# A Greasy Strand Ringed by Charge: Optimizing an Antibody Fv against Archease

How does an antibody grip a surface that is oily in the middle and charged at the edges? The target is a bacterial archease, and the site offers hydrophobic strand residues interleaved with acidic and basic ones. A binder must cover the oily patches while giving each nearby charge a suitable partner.

Everything said here about structure and binding comes from computation; nothing has been measured at the bench.

Target sequence, archease: MYRFLEHTADFKIQVIADSLEDLFKESVLALNEFLNPTLGGKTKEEEITLTSENLELLYIDFLSQILTKVYIEKMIFEAVDIKLDLEKNFLTAKLKGIEFKKITKDIKAVTYHQIKIENINGKYLGEFIIDV

Starting Fv, VH then VL: VH: EVQLLESGGGLVRPGGSLRLSCAASEFTSNSGPMVWVRQAPGKGLEWVSAIRIFVSRAYYADSVKSRFTISRDNSKNTLYLQMNSLRAEDTAVYYCARILFPLPDGKELWGRGTLVTVSS VL: QSVLTQPPSVSAAPGQKVAVSCSGSSSIMGFDPISWYQQLPGTAPKLLIYDDGKRPSGIPDRFSGSKSGTSATLGITGLQTGDEADYYCGTWEFIDFRMVFGGGTRLTVL

Folding the sequences together gives this model.
Amino acid sequence: MYRFLEHTADFKIQVIADSLEDLFKESVLALNEFLNPTLGGKTKEEEITLTSENLELLYIDFLSQILTKVYIEKMIFEAVDIKLDLEKNFLTAKLKGIEFKKITKDIKAVTYHQIKIENINGKYLGEFIIDV
Amino acid sequence: EVQLLESGGGLVRPGGSLRLSCAASEFTSNSGPMVWVRQAPGKGLEWVSAIRIFVSRAYYADSVKSRFTISRDNSKNTLYLQMNSLRAEDTAVYYCARILFPLPDGKELWGRGTLVTVSS
Amino acid sequence: QSVLTQPPSVSAAPGQKVAVSCSGSSSIMGFDPISWYQQLPGTAPKLLIYDDGKRPSGIPDRFSGSKSGTSATLGITGLQTGDEADYYCGTWEFIDFRMVFGGGTRLTVL
Repeated sequence: MYRFLEHTADFKIQVIADSLEDLFKESVLALNEFLNPTLGGKTKEEEITLTSENLELLYIDFLSQILTKVYIEKMIFEAVDIKLDLEKNFLTAKLKGIEFKKITKDIKAVTYHQIKIENINGKYLGEFIIDV
Repeated sequence: EVQLLESGGGLVRPGGSLRLSCAASEFTSNSGPMVWVRQAPGKGLEWVSAIRIFVSRAYYADSVKSRFTISRDNSKNTLYLQMNSLRAEDTAVYYCARILFPLPDGKELWGRGTLVTVSS
Repeated sequence: QSVLTQPPSVSAAPGQKVAVSCSGSSSIMGFDPISWYQQLPGTAPKLLIYDDGKRPSGIPDRFSGSKSGTSATLGITGLQTGDEADYYCGTWEFIDFRMVFGGGTRLTVL
């Protein structure tokens, strides 16, 4: 589950999920919903791997890489499988992409400002700000 | 301007079924959840069900779980509420609404409501 | 019982001001944005305030919202007889994934 909160001229995204893997997957869906795409065209599958200094940086680095791929490849992605190694802050993700004909909203960046991952009542809450 | 219009209310016996419809004059499917909210005579507002359009996920109040089903037909710009195993306490005016999604240009919309009476 | 608590009624004279309160747990009031709804007799609810204090287009600035601690407040100034209605606070509980409303407050303009 995710929601968008107005944050000055930007938006705060809150995401809640039952696992860290689902938190990352759900956060990609949040980016996709904000972009408001019209889909159509070729599909592809690909795998990405990344590492960061800690879990919260890994989270934003992952989302930033997805956003970059959206604009470079003109595709919308879903993370269909995510494997996390929390001791190494290492991620492998399998992505499914589909070309978009248009998007009606724009995201300039996923920012590191006010990033947060915490556990609430046995669920994971992720928060971050998108620059629009 | 987009408007919501409910239909399908009426009188039904306990244990019976009804299907409510909520039609939009113009419908964008990509923002904000659609909800059903009911109001028993002389009582307050009670949330019944929601559907999130982009991810096609349905949610229900505990009081209606397993008895009610929310759905949408994108080709007809219509939201449905299938109500089965109706009880006297389900008697209410049923509103459909598009709740405000936290986007600057989002608009919350409410229908006029349709009355459901569950009585022997 | 409702997780959001409102007084059953309030009253004030035309031209005066009134406040409608809405109380909830710290987990709701500290985390979830509060909305306010007006329901005129025989009509559907209408959104007055969202995100604790923001007004949708077309809502006059004599309606205001605020939230502090475990309480939210709808303020109405320059009361008119047409403001006589039921007022509900509401929110979407994000963690437990449900929409909730207060019990409603009947405003009488005398």

Residues are numbered sequentially along each chain shown. On the target, Met1, Tyr2, Phe4, Phe11 and Ile16 supply much of the hydrophobic surface; Arg3 and Lys105 are positive, and Glu6, Glu26 and Glu33 negative. In the starting model, VH Arg52 and Arg57 pair with Glu33 and Glu26, VL Asp32 pairs with Arg3, and VL Lys54 pairs with Glu6. VH Phe54 and VL Phe94 cover neighboring surface. Each mutant below is compared with the running best, which at first is this starting design.

## 1. VH p.Phe54Tyr + VL p.Phe94Leu

This mutant combines a swap in CDR-H2 with one in CDR-L3, and it brings a predicted gain. VH Tyr54 keeps the packing of Phe54 on target Asn32, Glu33 and Pro37. VL Leu94 still covers Met1, Tyr2, Arg3, Gln14 and Ile16, giving up only Val15. Elsewhere, VL Tyr50 now hydrogen-bonds to Glu6, while VH Asp105 loses its salt bridge with Lys105. One plausible reason for the gain is that tyrosine keeps the aromatic ring and adds polarity beside a polar, acidic patch, though the two swaps are not separated. Both carry forward in the new running best.

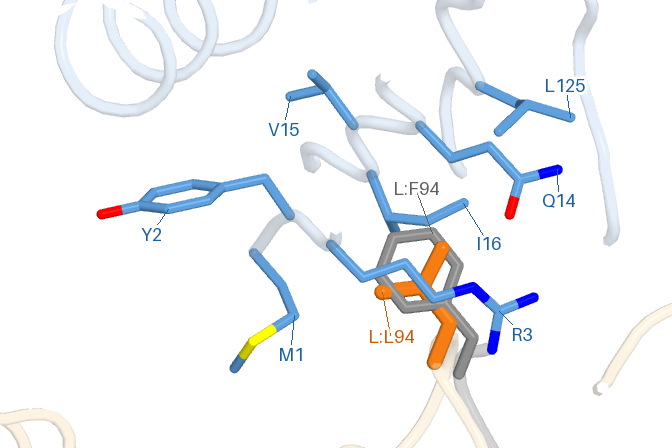
VL p.Phe94Leu, with the old side chain in gray, the new one in orange, and target residues including Met1, Arg3, Gln14 and Ile16 in blue. These views use one predicted model apiece and draw its polar contacts as dashes; the description keeps to bonds found in a majority of the models.

## 2. VH p.Tyr54Arg + VL p.Trp92Pro

With an arginine in CDR-H2 and a proline in CDR-L3, computed binding goes down by a large margin. VH Tyr54 had lain across Asn32, Glu33 and Pro37; Arg54 keeps only Glu33 and sits near Lys105, a like charge. VL Trp92 had made a backbone hydrogen bond to Arg3, and Pro92 makes no lasting contact. The whole pose also shifts, moving VH Arg57 from Glu26 to Glu78. Repulsion from Lys105 may contribute, but the two swaps cannot be told apart. The running best stays as it was.

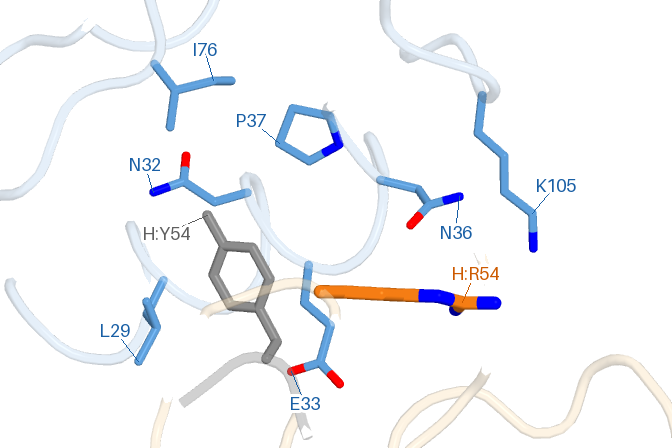
VH p.Tyr54Arg, shown with target residues including Asn32, Glu33, Pro37 and Lys105.

## 3. VH p.Tyr54Gly + VH p.Phe101Ile + VL p.Leu94Gly

Two swaps to glycine join a change in CDR-H3, and the mutant is expected to be a far weaker binder. In the running best, VH Tyr54 covers Asn32, Glu33 and Pro37, VH Phe101 packs against Phe4, and VL Leu94 spans the strand from Met1 to Ile16. The model of the mutant is too uncertain to show what replaces these contacts. Glycine has no side chain with which to cover a surface, so lost packing is a likely factor, with the shares of the three swaps unknown. None is kept.

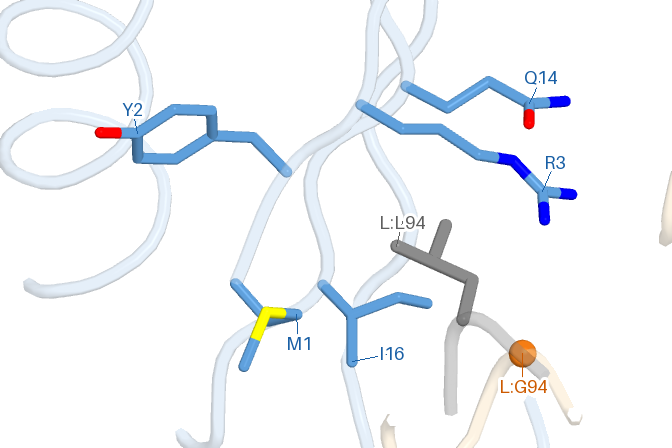
VL p.Leu94Gly, with the variant laid onto the earlier design's pose, near target Met1, Tyr2, Arg3, Gln14 and Ile16.

## 4. VH p.Tyr59Lys + VL p.Lys54His + VL p.Leu94Gly

This trio is predicted to be very harmful. Before the change, VH Tyr59 packs on Met1, VL Lys54 forms a salt bridge with Glu6, and VL Leu94 covers the hydrophobic strand. Again the mutant's placement cannot be trusted, so its new contacts stay unread. The swaps put a charge where an aromatic ring met Met1 and remove the side chain at VL 94, either of which could plausibly cost binding. The running best is unchanged.

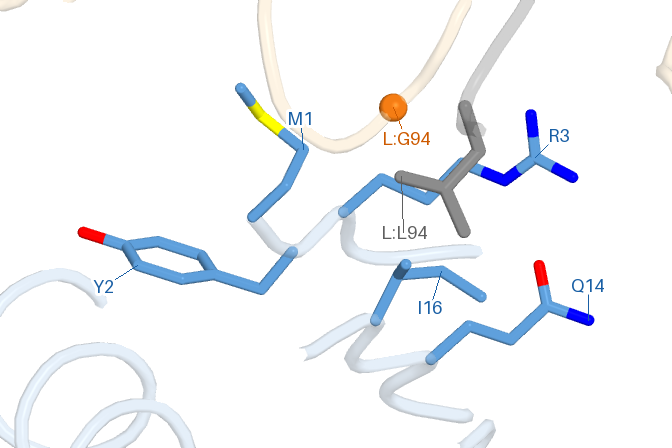
VL p.Leu94Gly, with the variant laid onto the earlier design's pose, beside target Met1, Tyr2, Arg3, Gln14 and Ile16.

## 5. VH p.Ser29Asp + VL p.Lys54Thr + VL p.Leu94Phe

Here phenylalanine returns to VL 94 alongside two new swaps, and the result is a predicted loss. VL Phe94 regains Val15 and keeps all the contacts of Leu94, so its packing does not account for the drop. VH Ser29 had only a marginal contact with Asn36, and Asp29 has none that lasts. VL Thr54, however, no longer reaches Glu6. The missing salt bridge is the clearest candidate, since threonine carries no charge, but the mutant does not isolate it. The running best keeps Ser29, Lys54 and Leu94.

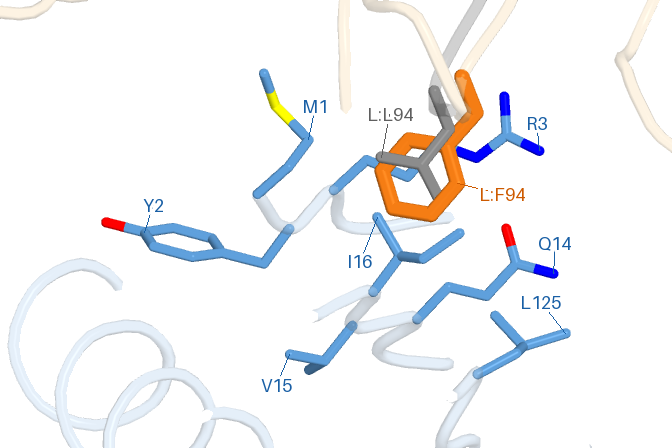
VL p.Leu94Phe, with target residues including Met1, Arg3, Gln14, Val15 and Ile16.

## 6. VH p.Asn30Asp + VL p.Phe97Tyr

One swap sits in CDR-H1 and the other in CDR-L3; together they are predicted to weaken binding. VH Asn30 had offered a backbone hydrogen bond to Asn36, and Asp30 holds no steady contact. VL Tyr97 packs on Met1 just as Phe97 did. The lost bond at VH 30 may explain part of the decline, although small shifts around VH Arg52 and Phe101 accompany it. Neither swap is carried forward.

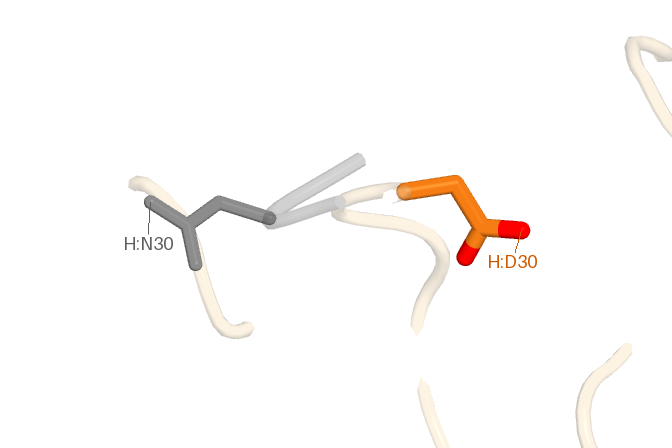
VH p.Asn30Asp, with the old binder laid onto the new pose; no target residue is close enough to be drawn.

## 7. VH p.Arg57Ala + VL p.Phe31Tyr

Removing a charge in CDR-H2 while adding a hydroxyl in CDR-L1 produces a large predicted loss. VH Arg57 had a salt bridge with Glu26; Ala57 has no lasting contact. VH Arg52 swings over to Glu26 instead, giving up its own salt bridge with Glu33. VL Tyr31 keeps the backbone hydrogen bond to Arg3 and the packing on Leu125, trading Gln14 for Ile120. A likely reason is that one arginine now serves where two did, leaving an acidic residue unpaired. The running best retains Arg57 and Phe31.

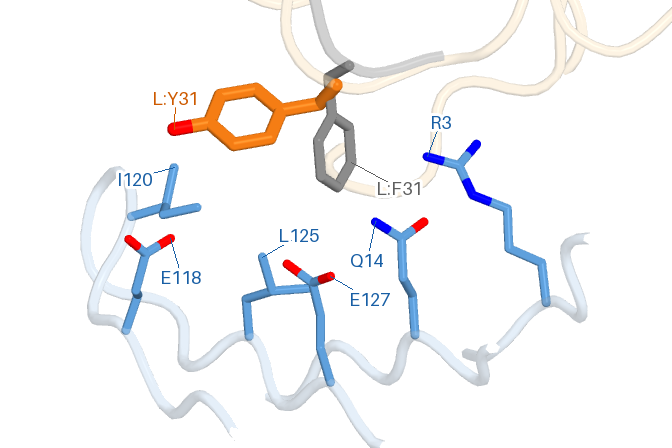
VL p.Phe31Tyr, with target residues including Arg3, Gln14, Ile120 and Leu125.

## 8. VH p.Asn30Ser + VH p.Tyr54Leu + VH p.Arg57Lys

All three swaps fall in VH, and the mutant is expected to be a weaker binder. Lys57 preserves the salt bridge with Glu26, as its positive charge allows. Leu54 still packs on Asn32, Glu33 and Pro37, but without an aromatic ring or a hydroxyl. Ser30 loses the backbone hydrogen bond to Asn36 and only grazes Asn36 and Lys105. That lost bond is one possible cause, and the less polar side chain at 54 another. The running best does not change.

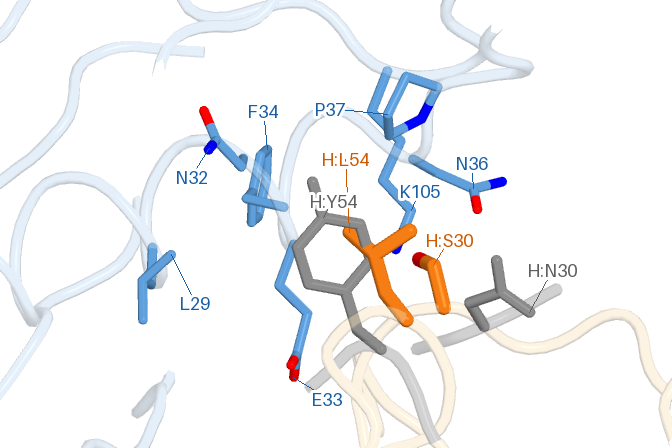
VH p.Tyr54Leu and p.Asn30Ser, with target residues including Asn32, Glu33, Asn36, Pro37 and Lys105.

## 9. VH p.Tyr54Asn + VH p.Tyr59Phe

These two CDR-H2 swaps give a predicted loss. VH Tyr54 had packed on Asn32, Glu33 and Pro37, whereas Asn54 only grazes Glu33. Phe59 packs on Met1 as Tyr59 did. The mutant even regains the salt bridge between VH Asp105 and Lys105, which evidently does not compensate. The likely weakness is Asn54, polar but too small to cover the same surface, though Phe59 cannot be cleared. Tyr54 and Tyr59 remain in the running best.

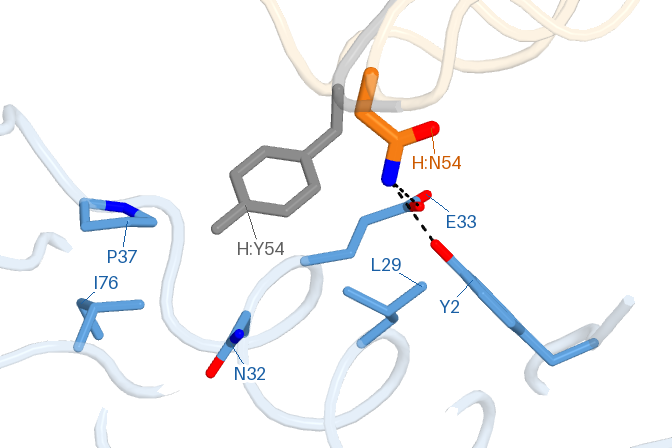
VH p.Tyr54Asn, with target residues including Asn32, Glu33 and Pro37.

## 10. VH p.Tyr54Met + VL p.Asp32Gly + VL p.Asp51Ser

One VH swap is joined by two that remove negative charges from VL, and predicted binding falls sharply. In the running best, VL Asp32 forms a salt bridge with Arg3, while VL Asp51 sits uneasily near Glu6, a like charge. VH Tyr54 keeps its usual packing. No reliable arrangement emerges for the mutant, so the fate of these contacts is unclear. Losing the partner of Arg3 is a reasonable suspect; any relief from removing Asp51 cannot be judged here. The running best stands.

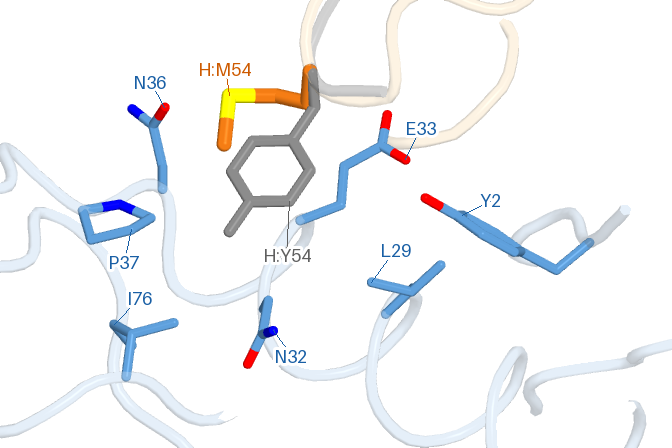
VH p.Tyr54Met, with target residues including Asn32, Glu33, Pro37 and Ile76.

## 11. VH p.Tyr54Leu + VL p.Lys54Tyr + VL p.Leu94Ile

Three swaps, one in VH and two in VL, lead to a large predicted loss. VH Leu54 again reproduces the packing of Tyr54. VL Ile94 keeps Tyr2, Arg3, Gln14 and Ile16 but drops Met1. VL Tyr54 packs on Glu6 in place of the lysine's salt bridge, and VL Asp51 gains a hydrogen bond to the backbone of Glu6. Replacing a charge pair with neutral packing may be costly, yet the contacts do not fully explain so large a fall. All three swaps are set aside.

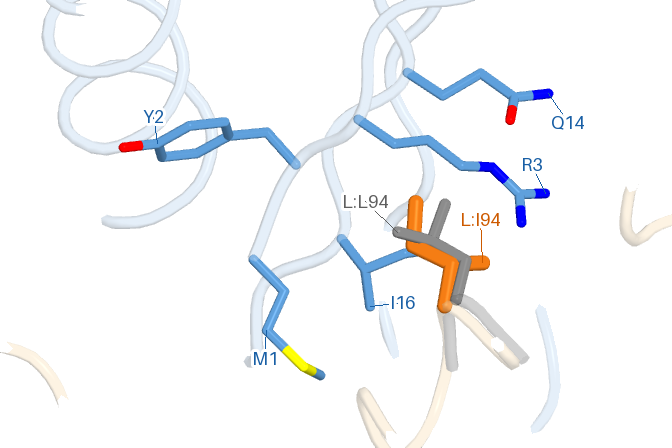
VL p.Leu94Ile, with target Met1, Tyr2, Arg3, Gln14 and Ile16.

## 12. VH p.Arg52Met + VH p.Pro102Leu

Here a charged residue in CDR-H2 and a proline in CDR-H3 both become hydrophobic side chains, and the pair is predicted to strengthen binding. VH Arg52 had made a salt bridge with Glu33 and a hydrogen bond to the backbone of Tyr2. Met52 gives up both but still packs on Tyr2 and Glu33. VH Leu102 exchanges packing on Phe34 for a backbone-to-backbone hydrogen bond with Phe4, and the backbones of VH Ile53 and Tyr54 now bond to Glu33. These new bonds plausibly offset the lost charge pair, though credit cannot be divided. Both swaps enter the running best.

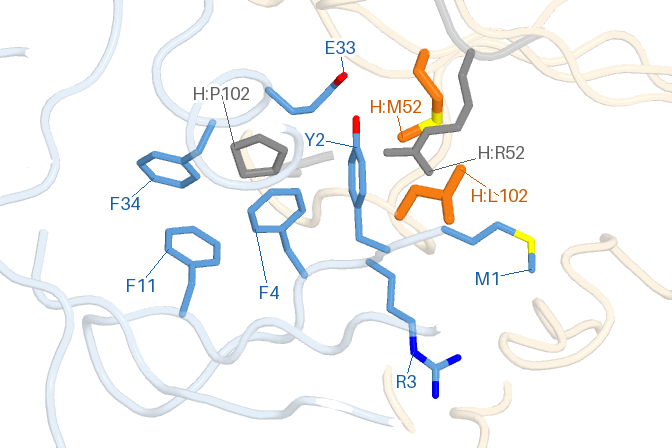
VH p.Arg52Met and p.Pro102Leu, with target residues including Tyr2, Phe4, Glu33 and Phe34.

## 13. VH p.Pro33Met + VL p.Phe31Leu + VL p.Ile95Leu

This mutant changes CDR-H1, CDR-L1 and CDR-L3 at once, and computed binding goes up. VH Met33 makes only slight contact with Met1, as Pro33 did with Glu33. VL Leu31 keeps the backbone hydrogen bond to Arg3 but loses packing on Gln14 and Leu125. VL Leu95 packs on Ile16, where Ile95 had touched several residues lightly. Glu33 is now met by VH Ser31 and the backbone of Gly32, in place of the backbones of Ile53 and Tyr54. Contacts are both won and lost, so they do not settle why the mutant improves. All three swaps join the running best.

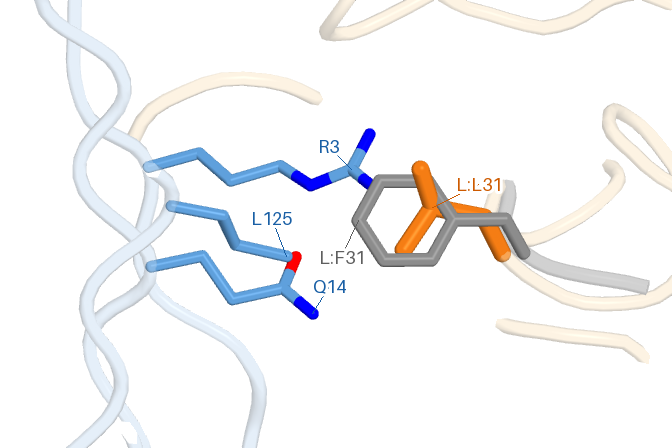
VL p.Phe31Leu, with target Arg3, Gln14 and Leu125.

## 14. VH p.Ser31Lys + VH p.Tyr59Phe

A lysine enters CDR-H1 while VH 59 loses its hydroxyl, and the mutant is predicted to be harmful. Lys31 packs on Glu33, as Ser31 did, and adds Asn36, but the model shows no salt bridge with Glu33. Phe59 keeps its packing on Met1. Meanwhile VH Leu102 loses its backbone bond with Phe4 and its packing on Tyr2. That disturbance in CDR-H3 may account for the drop, though neither swap can be singled out as its source. The running best keeps Ser31 and Tyr59.

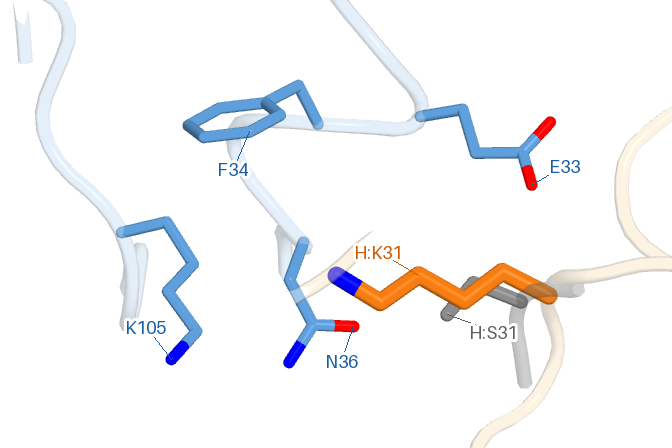
VH p.Ser31Lys, with target Glu33, Phe34, Asn36 and Lys105.

## 15. VH p.Leu102Ile + VH p.Asp105Glu

Both swaps are conservative and lie in CDR-H3; the pair is expected to be harmless, leaving predicted binding about level. VH Ile102 keeps the backbone bond with Phe4 and the packing on Arg3, losing only Tyr2. VH Glu105 preserves the salt bridge with Lys105 and packs on it as well. Similar size at one position and identical charge at the other fit the flat result. With no improvement, the running best keeps Leu102 and Asp105.

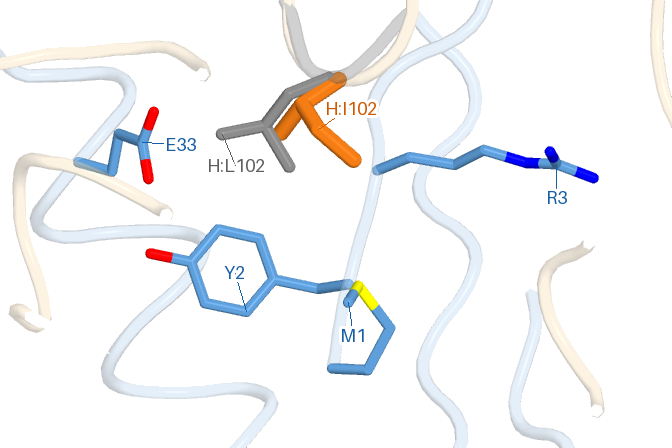
VH p.Leu102Ile, with target Met1, Tyr2, Arg3 and Glu33.

## 16. VH p.Arg57Gly + VL p.Asp32Gly

Two charged residues, one in each chain, become glycine, and the outcome is a large predicted loss. In the running best, VH Arg57 pairs with Glu26 and VL Asp32 with Arg3. The mutant yields no dependable pose, so its contacts cannot be followed. Glycine can support neither salt bridge, which is the simplest reading of the fall, although the two losses are not separated. The running best stays in place.

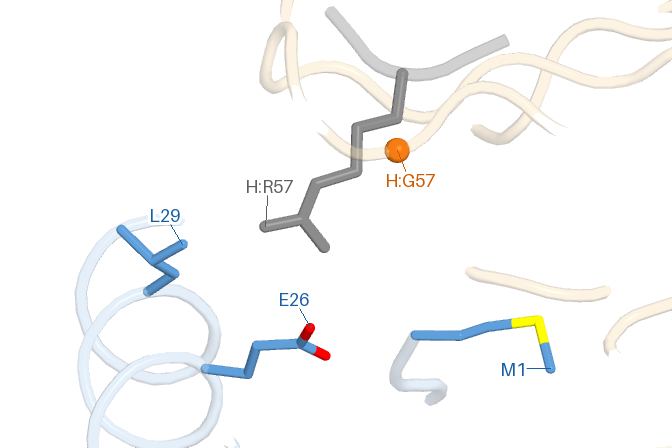
VH p.Arg57Gly, with target Met1, Glu26 and Leu29.

## The overall best

The best design is the mutant from section 13, which also carries the swaps from sections 1 and 12. Relative to the start, it has VH Met33, Met52, Tyr54 and Leu102, with VL Leu31, Leu94 and Leu95. It is predicted to bind far more strongly than the starting design, and its modelled interface is confident.

Final Fv, VH then VL: VH: EVQLLESGGGLVRPGGSLRLSCAASEFTSNSGMMVWVRQAPGKGLEWVSAIMIYVSRAYYADSVKSRFTISRDNSKNTLYLQMNSLRAEDTAVYYCARILFLLPDGKELWGRGTLVTVSS VL: QSVLTQPPSVSAAPGQKVAVSCSGSSSIMGLDPISWYQQLPGTAPKLLIYDDGKRPSGIPDRFSGSKSGTSATLGITGLQTGDEADYYCGTWELLDFRMVFGGGTRLTVL

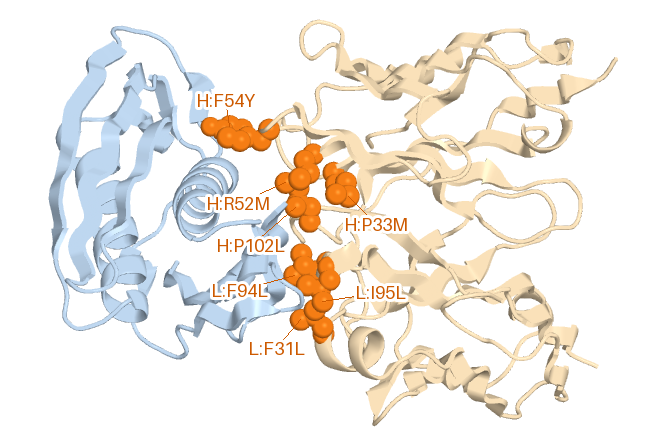
The whole final complex, with the target in pale blue, the binder in pale orange, and the side chains that differ from the start as orange spheres.

## What this target wants from a binder

The predictions favor a hydrophobic core framed by well-matched charges. VH 54 appears to want tyrosine, large and aromatic with a polar edge, over Asn32, Glu33 and Pro37. Arginine, glycine, asparagine, methionine and leucine all appear there in weaker mutants, though always with companion swaps. At VL 94, leucine suits the strand from Arg3 to Ile16; phenylalanine, isoleucine and glycine occur only in weaker mutants, again never alone. VL 95 accepts leucine against Ile16.

The charged rim calls for complementary partners. VH 57 should stay positive for Glu26: lysine keeps the salt bridge, while alanine and glycine appear in large losses. VL 32 should stay acidic for Arg3, and VL 54 is best left as lysine for Glu6. At VH 105, aspartate and glutamate both serve Lys105.

Not every charge pair is essential. VH 52 accepts methionine despite losing its salt bridge with Glu33, at least alongside Leu102, and VH 102 tolerates leucine or isoleucine while its backbone holds Phe4. VH Tyr59 is a sensible choice over Met1, since both mutants with phenylalanine there are weaker, but the evidence is indirect.

What the predictions advise against is glycine at contact positions, positive charge near Lys105, and the loss of partners for Glu26, Arg3 or Glu6. Because nearly every lesson rests on combined swaps, testing them singly would be the natural next step.